Nanobody variants against a Myxococcota plasmid stabilization system protein

The target is a plasmid stabilization system protein from Myxococcota, or possibly one domain of it: MRLRFHPLARIEYVEAIVYLEQRREGYGERFEAEVDAVLDRARHFPRSGAQVPGFPSQVDVRAFPLRVFRYTLMVGFEGDSAVVYAVAHQQRRPSYWKDRA

The starting nanobody, numbered sequentially along its chain: DVQLVESGGGLVQPGGSLRLSCAASGFTFSGYTMGWFRQAPGKEREFIGSIRPVTGRAFYAVSEKGRFTISRDNSKNTLYLQMNSLRPEDTAVYYCAATENGPYEENFDYWGQGTLVTVSS

In silico complex, binder last:
Amino acid sequence: MRLRFHPLARIEYVEAIVYLEQRREGYGERFEAEVDAVLDRARHFPRSGAQVPGFPSQVDVRAFPLRVFRYTLMVGFEGDSAVVYAVAHQQRRPSYWKDRA
Amino acid sequence: DVQLVESGGGLVQPGGSLRLSCAASGFTFSGYTMGWFRQAPGKEREFIGSIRPVTGRAFYAVSEKGRFTISRDNSKNTLYLQMNSLRPEDTAVYYCAATENGPYEENFDYWGQGTLVTVSS
Repeated sequence: MRLRFHPLARIEYVEAIVYLEQRREGYGERFEAEVDAVLDRARHFPRSGAQVPGFPSQVDVRAFPLRVFRYTLMVGFEGDSAVVYAVAHQQRRPSYWKDRA
Repeated sequence: DVQLVESGGGLVQPGGSLRLSCAASGFTFSGYTMGWFRQAPGKEREFIGSIRPVTGRAFYAVSEKGRFTISRDNSKNTLYLQMNSLRPEDTAVYYCAATENGPYEENFDYWGQGTLVTVSS
């Protein structure tokens, strides 16, 4: 399954790494590793994420929260493709990213 | 469009050093994991290593023996491969690549055309 980041999600990913590394040396690397692991699981088990309502039936959008860090990955699945629509800090407004999909 | 263009290849004597460059455009370079590969004549493409976005930590293939160093300059959108103590078996076409995520060789999505390195006396 081919996975890509929406441009705004890529920015959020980079911003999260920078923020966490400033909080403590090595946190950015741990965040990267957890994102890698979560996205690997999302590729193999899309239904393991909580379904996010409000999208056309051909697009299945799922939420994949990180365990260690307070972020959730919002991933849309369509055919053999996946798009990360958001790297969302859990304190942000719910649904702020939904018009990206 | 994503473009990756390698340069710095050429003829070098055994024991010599060479620095390869990869100029990147068409994407936010600092946000991507970058990698180096090589392909010797008649052989399969071989993973050399990768370098993470932001933190710049490099991961090297198990066969790497500390002779190669991967670095990046995000202000110039350029990836580097420093090769030291070169041997005839290092003769290959060297490719830079970019991936949406992960450091592993099977996940690279974008590729350059390659630059030839020949190690010969």

All structures and binding outcomes here are computed predictions, and none is an experimental measurement.

1. Assuming the binder acquires leucine in place of Gly31 in CDR1 and aspartate in place of Asn101 in CDR3, the complex is predicted to be about as stable as before. The binder shifts, giving up hydrogen bonds from these positions to target Arg10 and Arg43. Asp101 instead lies against target Arg4, hydrogen-bonds to the Phe5 backbone and pairs with Arg10. Gains and losses across the interface seem to cancel, and the starting design remains the incumbent, the best so far.

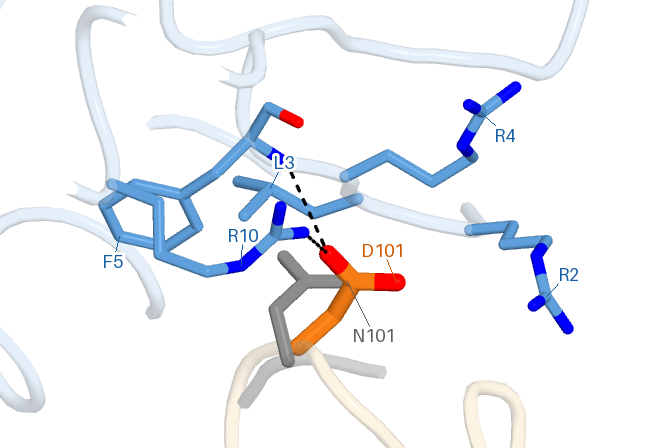
Aspartate (orange) in place of binder Asn101 (gray, old binder overlaid on the new pose), with target residues including Arg4, Phe5 and Arg10 in blue. Throughout, dashed lines are the polar contacts of just the one model drawn; the text counts only contacts that most of the models share.

2. The variant with tyrosine in place of Asn101 is predicted to perform far better than the incumbent. Tyrosine keeps the hydrogen bond to target Arg43 and adds packing against Leu3, Asp36, Leu39 and Asp40. A ring with a polar tip probably suits this partly greasy, partly charged patch. Binder Thr55 also gains contact with target Glu21, and Tyr101 is carried forward.

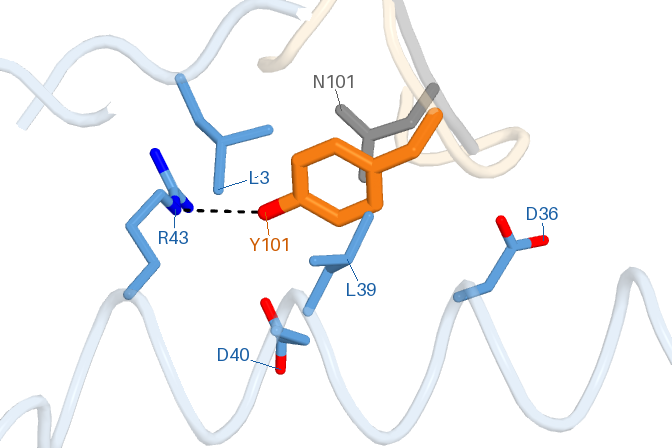
Tyrosine in place of Asn101, with target Leu3, Asp36, Leu39, Asp40 and Arg43.

3. With glycine in place of Arg52 in CDR2, the complex is expected to form far less readily. The arginine rests against target Glu29 and makes a salt bridge with Glu32, while the variant cannot be placed reliably on the target. Removing a positive side chain from this acidic stretch of helix is the likely cause.

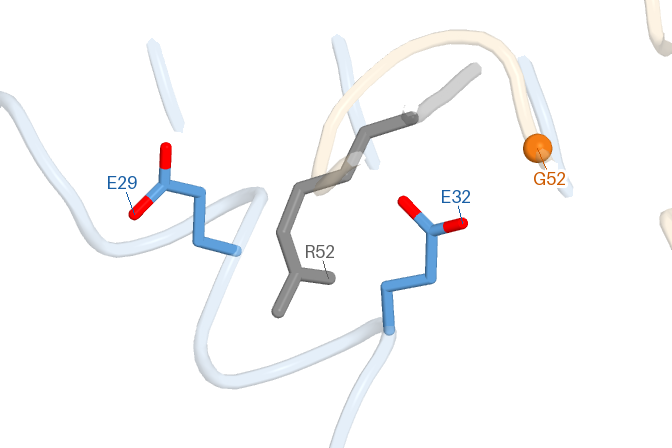
Glycine in place of Arg52, with target Glu29 and Glu32.

4. Predicted binding with asparagine in place of Arg57 in CDR2 and lysine in place of Glu100 in CDR3 is severely impaired. No dependable complex emerges. In the incumbent, Arg57 pairs with target Glu29, while Glu100 touches target Arg4, hydrogen-bonds to the Phe5 backbone and holds Arg10 through both backbone and charge. Each swap removes a complementary charge, so either could be responsible.

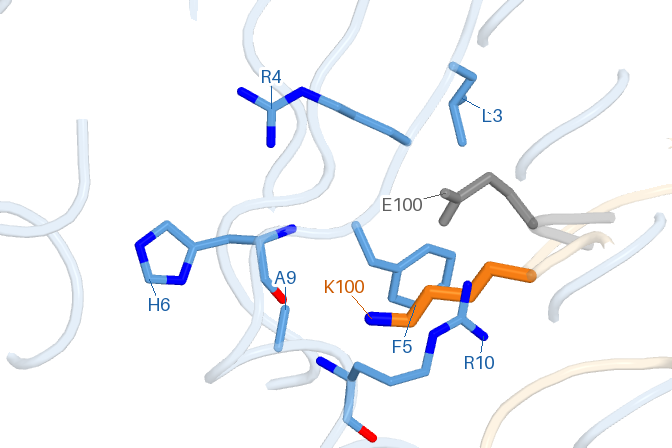
Lysine in place of Glu100, overlaid on the earlier pose, with target Arg4, Phe5 and Arg10.

5. If the binder takes lysine in place of Arg57 and threonine in place of Ala58, both in CDR2, the modelled complex is more stable. Lysine keeps the salt bridge to target Glu29, and position 58 makes no lasting contact either way. Binder Arg52 trades its contact with target Glu29 for a salt bridge with Asp36, while binder Pro53 and Thr55 lose some packing. The added charge pair may explain the gain, but neither swap can be credited alone. Both are kept.

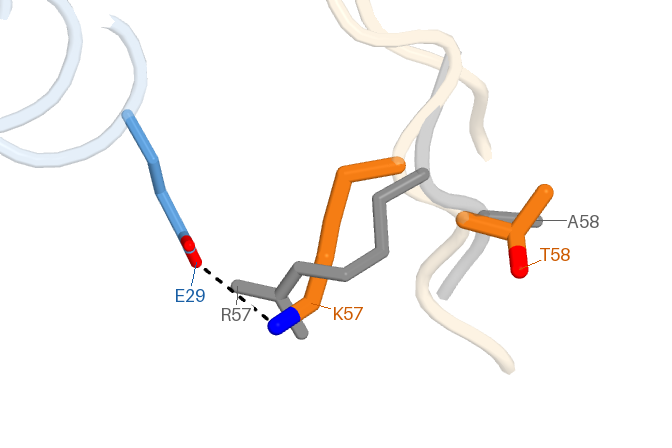
Lysine in place of Arg57 and threonine in place of Ala58, with target Glu29.

6. Against the target, the variant with isoleucine in place of Val54 in CDR2 is computed to perform on par with the incumbent. Valine sits on target Val14, Ile17 and Val18, a hydrophobic helix face, and isoleucine retains Val14 and Ile17. The two branched side chains appear to do much the same job, and valine stays.

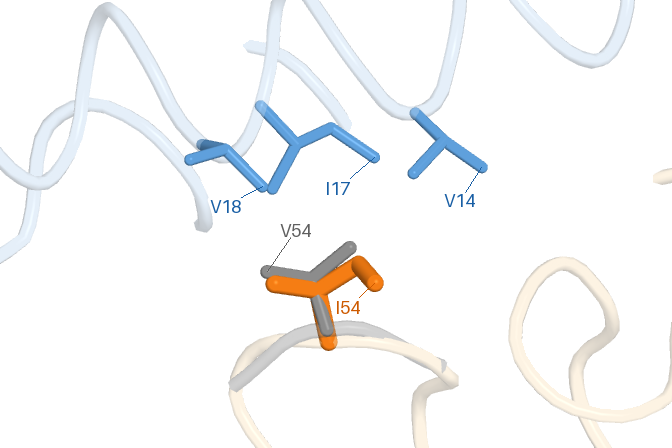
Isoleucine in place of Val54, with target Val14, Ile17 and Val18.

7. With lysine in place of Val54 and proline in place of Gly102 in CDR3, the complex is predicted to form much less readily. The binder finds no convincing position. Lysine would bring charge onto the hydrophobic helix face, and proline could disturb the backbone hydrogen bond from Gly102 to target Asp36. The two effects cannot be separated here.

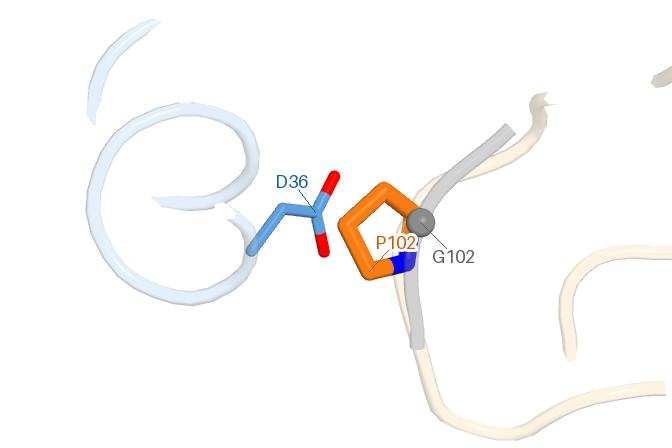
Proline in place of Gly102, overlaid on the earlier pose, with target Asp36.

8. Modelled binding with tryptophan in place of Tyr101 is impaired. The bigger ring still covers target Leu3, Asp36, Leu39 and Asp40, but only leans on Arg43, where tyrosine makes a hydrogen bond. Binder Val54 also loses touch with target Val14. This suggests that tyrosine's hydroxyl and fit matter more than extra ring surface.

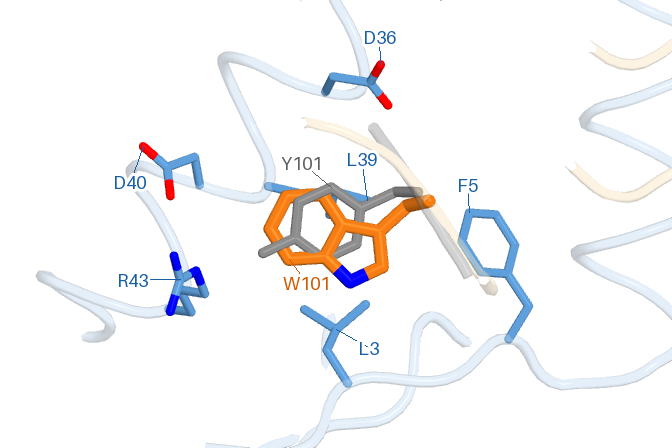
Tryptophan in place of Tyr101, with target Leu3, Asp36, Leu39, Asp40 and Arg43.

9. Assuming the binder acquires aspartate in place of Tyr101, the complex is expected to be far less stable. Its geometry is uncertain, but aspartate would remove the ring and put negative charge beside target Asp36 and Asp40. In variant 1, aspartate has no ring to replace and reaches a basic patch in a shifted pose, which may be why it is tolerated there.

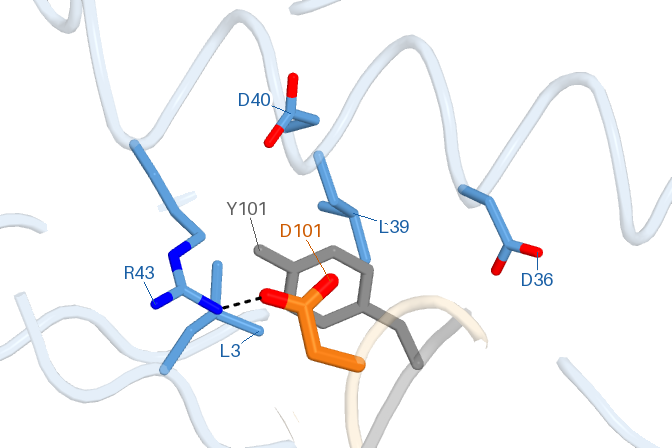
Aspartate in place of Tyr101, with target Leu3, Asp36, Leu39, Asp40 and Arg43.

10. The variant with glutamate in place of Tyr32 in CDR1 is predicted to perform far worse than the incumbent. Ring packing against target Arg10 gives way to a salt bridge, and binder Asn107 gains a hydrogen bond to target Arg43. These contacts do not explain the drop. Possibly the ring also supports the binder's own loops.

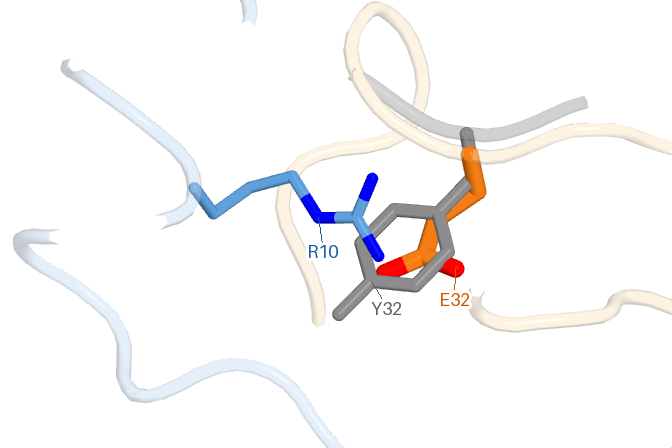
Glutamate in place of binder Tyr32, with target Arg10.

11. With tyrosine in place of Gly31 and histidine in place of Glu100, the modelled complex forms far less readily. No trustworthy arrangement appears. Both original residues hold target Arg10 through their backbones, and Glu100 adds a salt bridge. Histidine cannot supply that negative charge and tyrosine may crowd the site, though their shares of the damage are unknown.

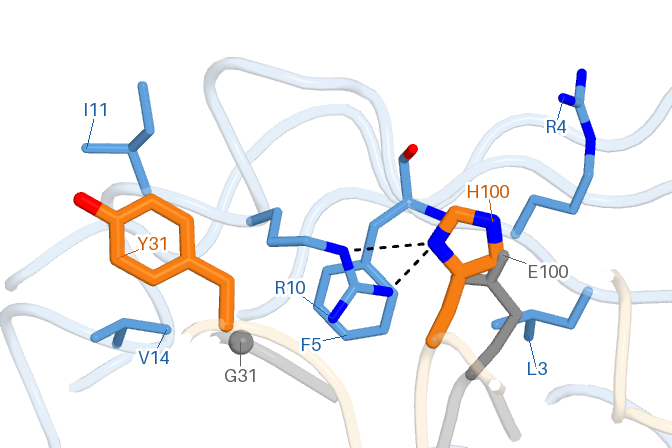
Tyrosine in place of Gly31 and histidine in place of Glu100, with target Arg4, Phe5, Arg10 and Val14.

12. Predicted binding with tyrosine in place of Thr55 in CDR2 is improved. Threonine only grazes target Ile17, Glu21, Glu29 and Glu32, whereas tyrosine settles against Ile17, Val18 and Glu21. The ring probably buries hydrophobic helix surface that the short side chain leaves exposed. This variant becomes the incumbent.

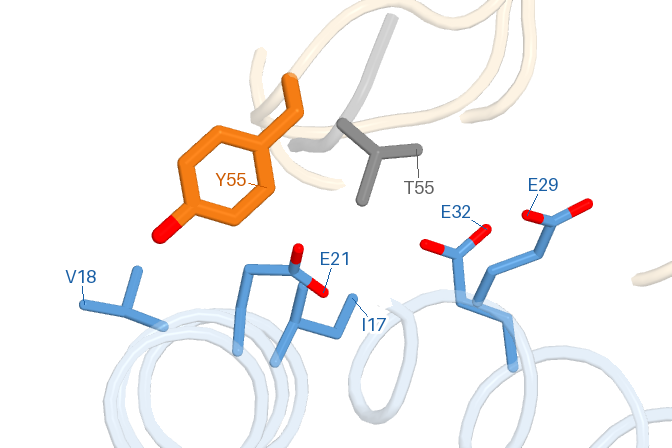
Tyrosine in place of Thr55, with target Ile17, Val18, Glu21, Glu29 and Glu32.

13. If the binder takes aspartate in place of Tyr55 and asparagine in place of Gly102, the complex is computed to be much less stable. The binder's placement becomes unclear. Aspartate would give up the ring's packing and face acidic target Glu21, while asparagine might distort the loop where it bonds to target Asp36. Either or both could account for the loss.

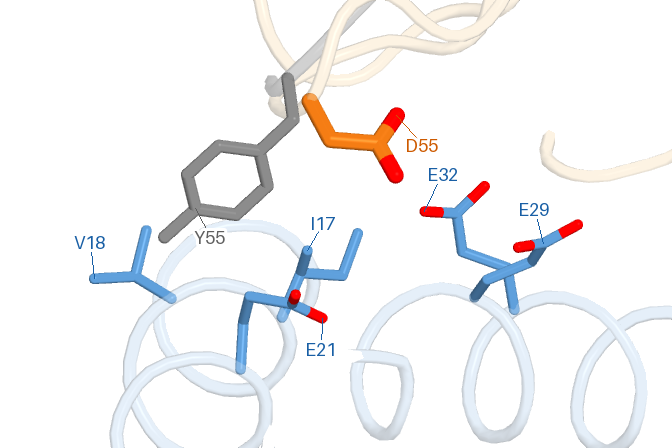
Aspartate in place of Tyr55, overlaid on the earlier pose, with target Ile17, Val18 and Glu21.

14. The variant with proline in place of Arg52 and histidine in place of Tyr101 is expected to fare far worse than the incumbent. It has no well-defined binding mode. Proline cannot make arginine's salt bridges to target Glu32 and Asp36, and histidine may be too short to both cover the target's Leu3 and Leu39 and reach Arg43. Neither swap is tested alone.

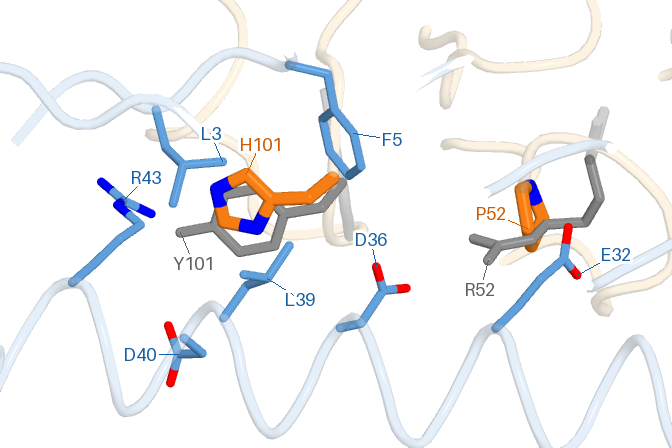
Proline in place of Arg52 and histidine in place of Tyr101, with target Glu32, Asp36, Leu39 and Arg43.

15. With threonine in place of Ser30 in CDR1 and lysine in place of Arg52, the complex is predicted to form about as readily. Position 30 just brushes target Val14 in both designs. Lysine keeps the salt bridge to target Glu32 but not to Asp36, which suggests that the Glu32 pairing matters more and weakens the Asp36 explanation for variant 5. The incumbent stays.

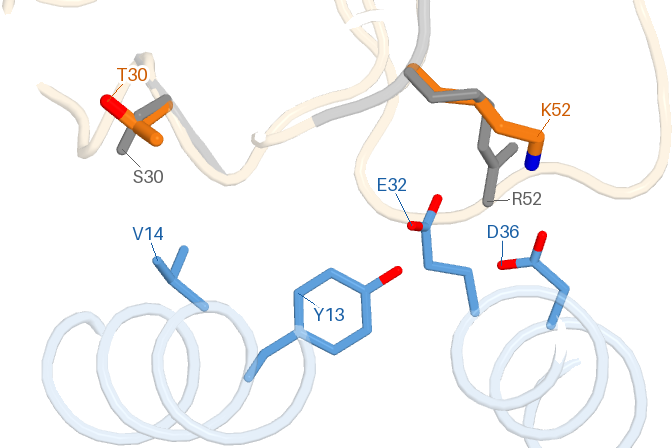
Threonine in place of Ser30 and lysine in place of Arg52, with target Val14, Glu32 and Asp36.

16. Computed binding with proline in place of Tyr55 and arginine in place of Glu100 is badly impaired. The prediction settles on no reliable complex. Proline removes the ring from the target helix and may bend CDR2, while arginine would face the like charges of target Arg4 and Arg10. As in variant 4, charge reversal is a plausible cause but is not isolated.

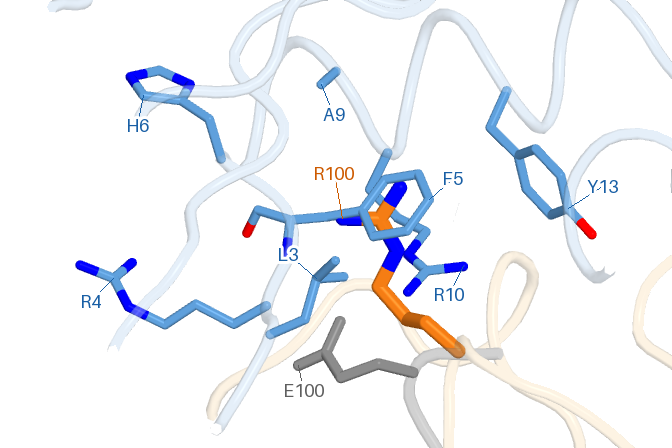
Arginine in place of Glu100, overlaid on the earlier pose, with target Arg4, Phe5 and Arg10.

17. Assuming the binder acquires methionine in place of Val54, the complex is predicted to be far less stable. Valine now touches target Val14 and Ile17. Methionine also reaches Val18, but binder Tyr55 loses its own contact there. That exchange hardly explains so large a drop, though given that isoleucine is tolerated, the site may prefer a compact, beta-branched side chain.

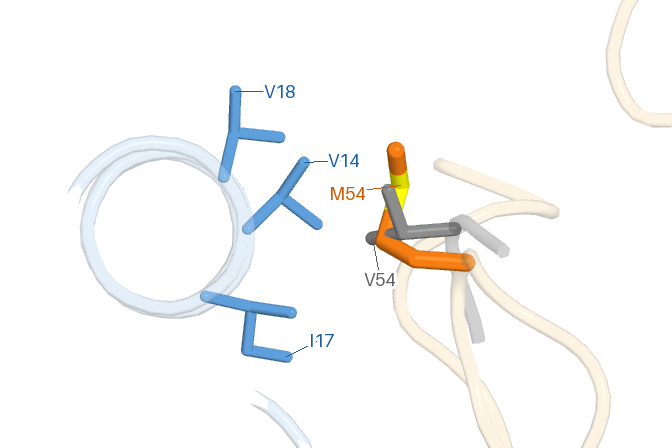
Methionine in place of Val54, with target Val14, Ile17 and Val18.

18. The variant with phenylalanine in place of Tyr55 is modelled as performing on par with the incumbent. Both rings lie against target Ile17, Val18 and Glu21, so the ring seems to do the work, with little help from the hydroxyl. Tyrosine is retained.

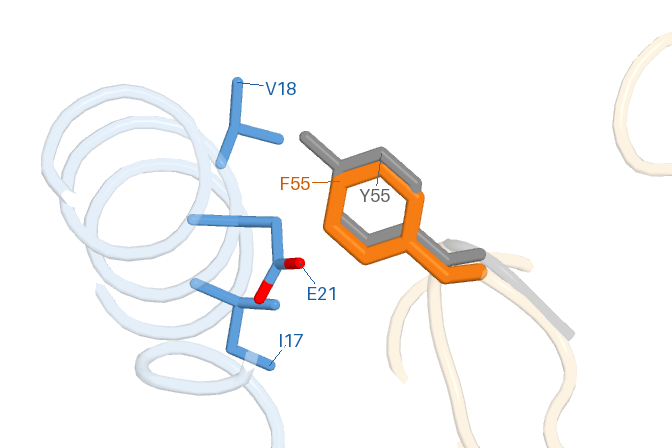
Phenylalanine in place of Tyr55, with target Ile17, Val18 and Glu21.

The best design overall is variant 12, which carries Tyr55, Lys57, Thr58 and Tyr101. It has a confidently modelled interface and is predicted to bind far better than the start.

Its sequence is: DVQLVESGGGLVQPGGSLRLSCAASGFTFSGYTMGWFRQAPGKEREFIGSIRPVYGKTFYAVSEKGRFTISRDNSKNTLYLQMNSLRPEDTAVYYCAATEYGPYEENFDYWGQGTLVTVSS

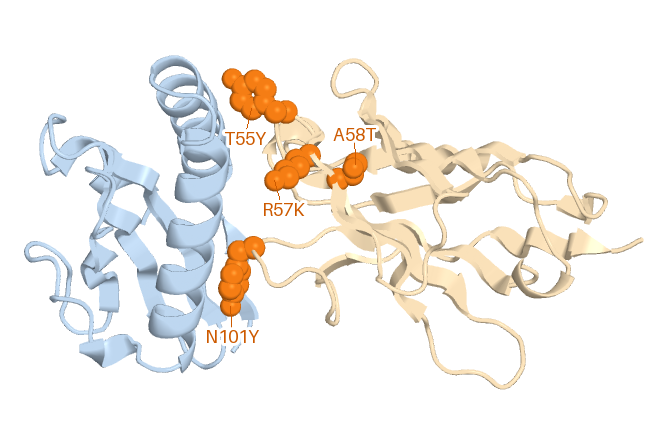
The whole final complex, with the target pale blue, the binder pale orange and side chains that differ from the start as orange spheres.

Against this target, the predictions favor aromatic rings on two patches. Binder position 101 does best with tyrosine, which covers target Leu3 and Leu39 while hydrogen-bonding to Arg43. Position 55 takes tyrosine or phenylalanine against target Ile17 and Val18, and neighboring position 54 suits valine or isoleucine.

They also favor matched charges: arginine or lysine at binder positions 52 and 57, facing target Glu32 and Glu29 respectively, and glutamate at 100, facing target Arg10. Binder Tyr32 is worth keeping against that same arginine. Gly31 and Gly102 supply backbone hydrogen bonds, although the evidence for them and for Glu100 comes only from paired swaps.

The predictions disfavor glycine at binder position 52, methionine at 54, glutamate at 32, and tryptophan or aspartate in place of Tyr101. Paired swaps also argue, less directly, against positive charge at 100, charge on the hydrophobic helix face and new prolines at contact positions.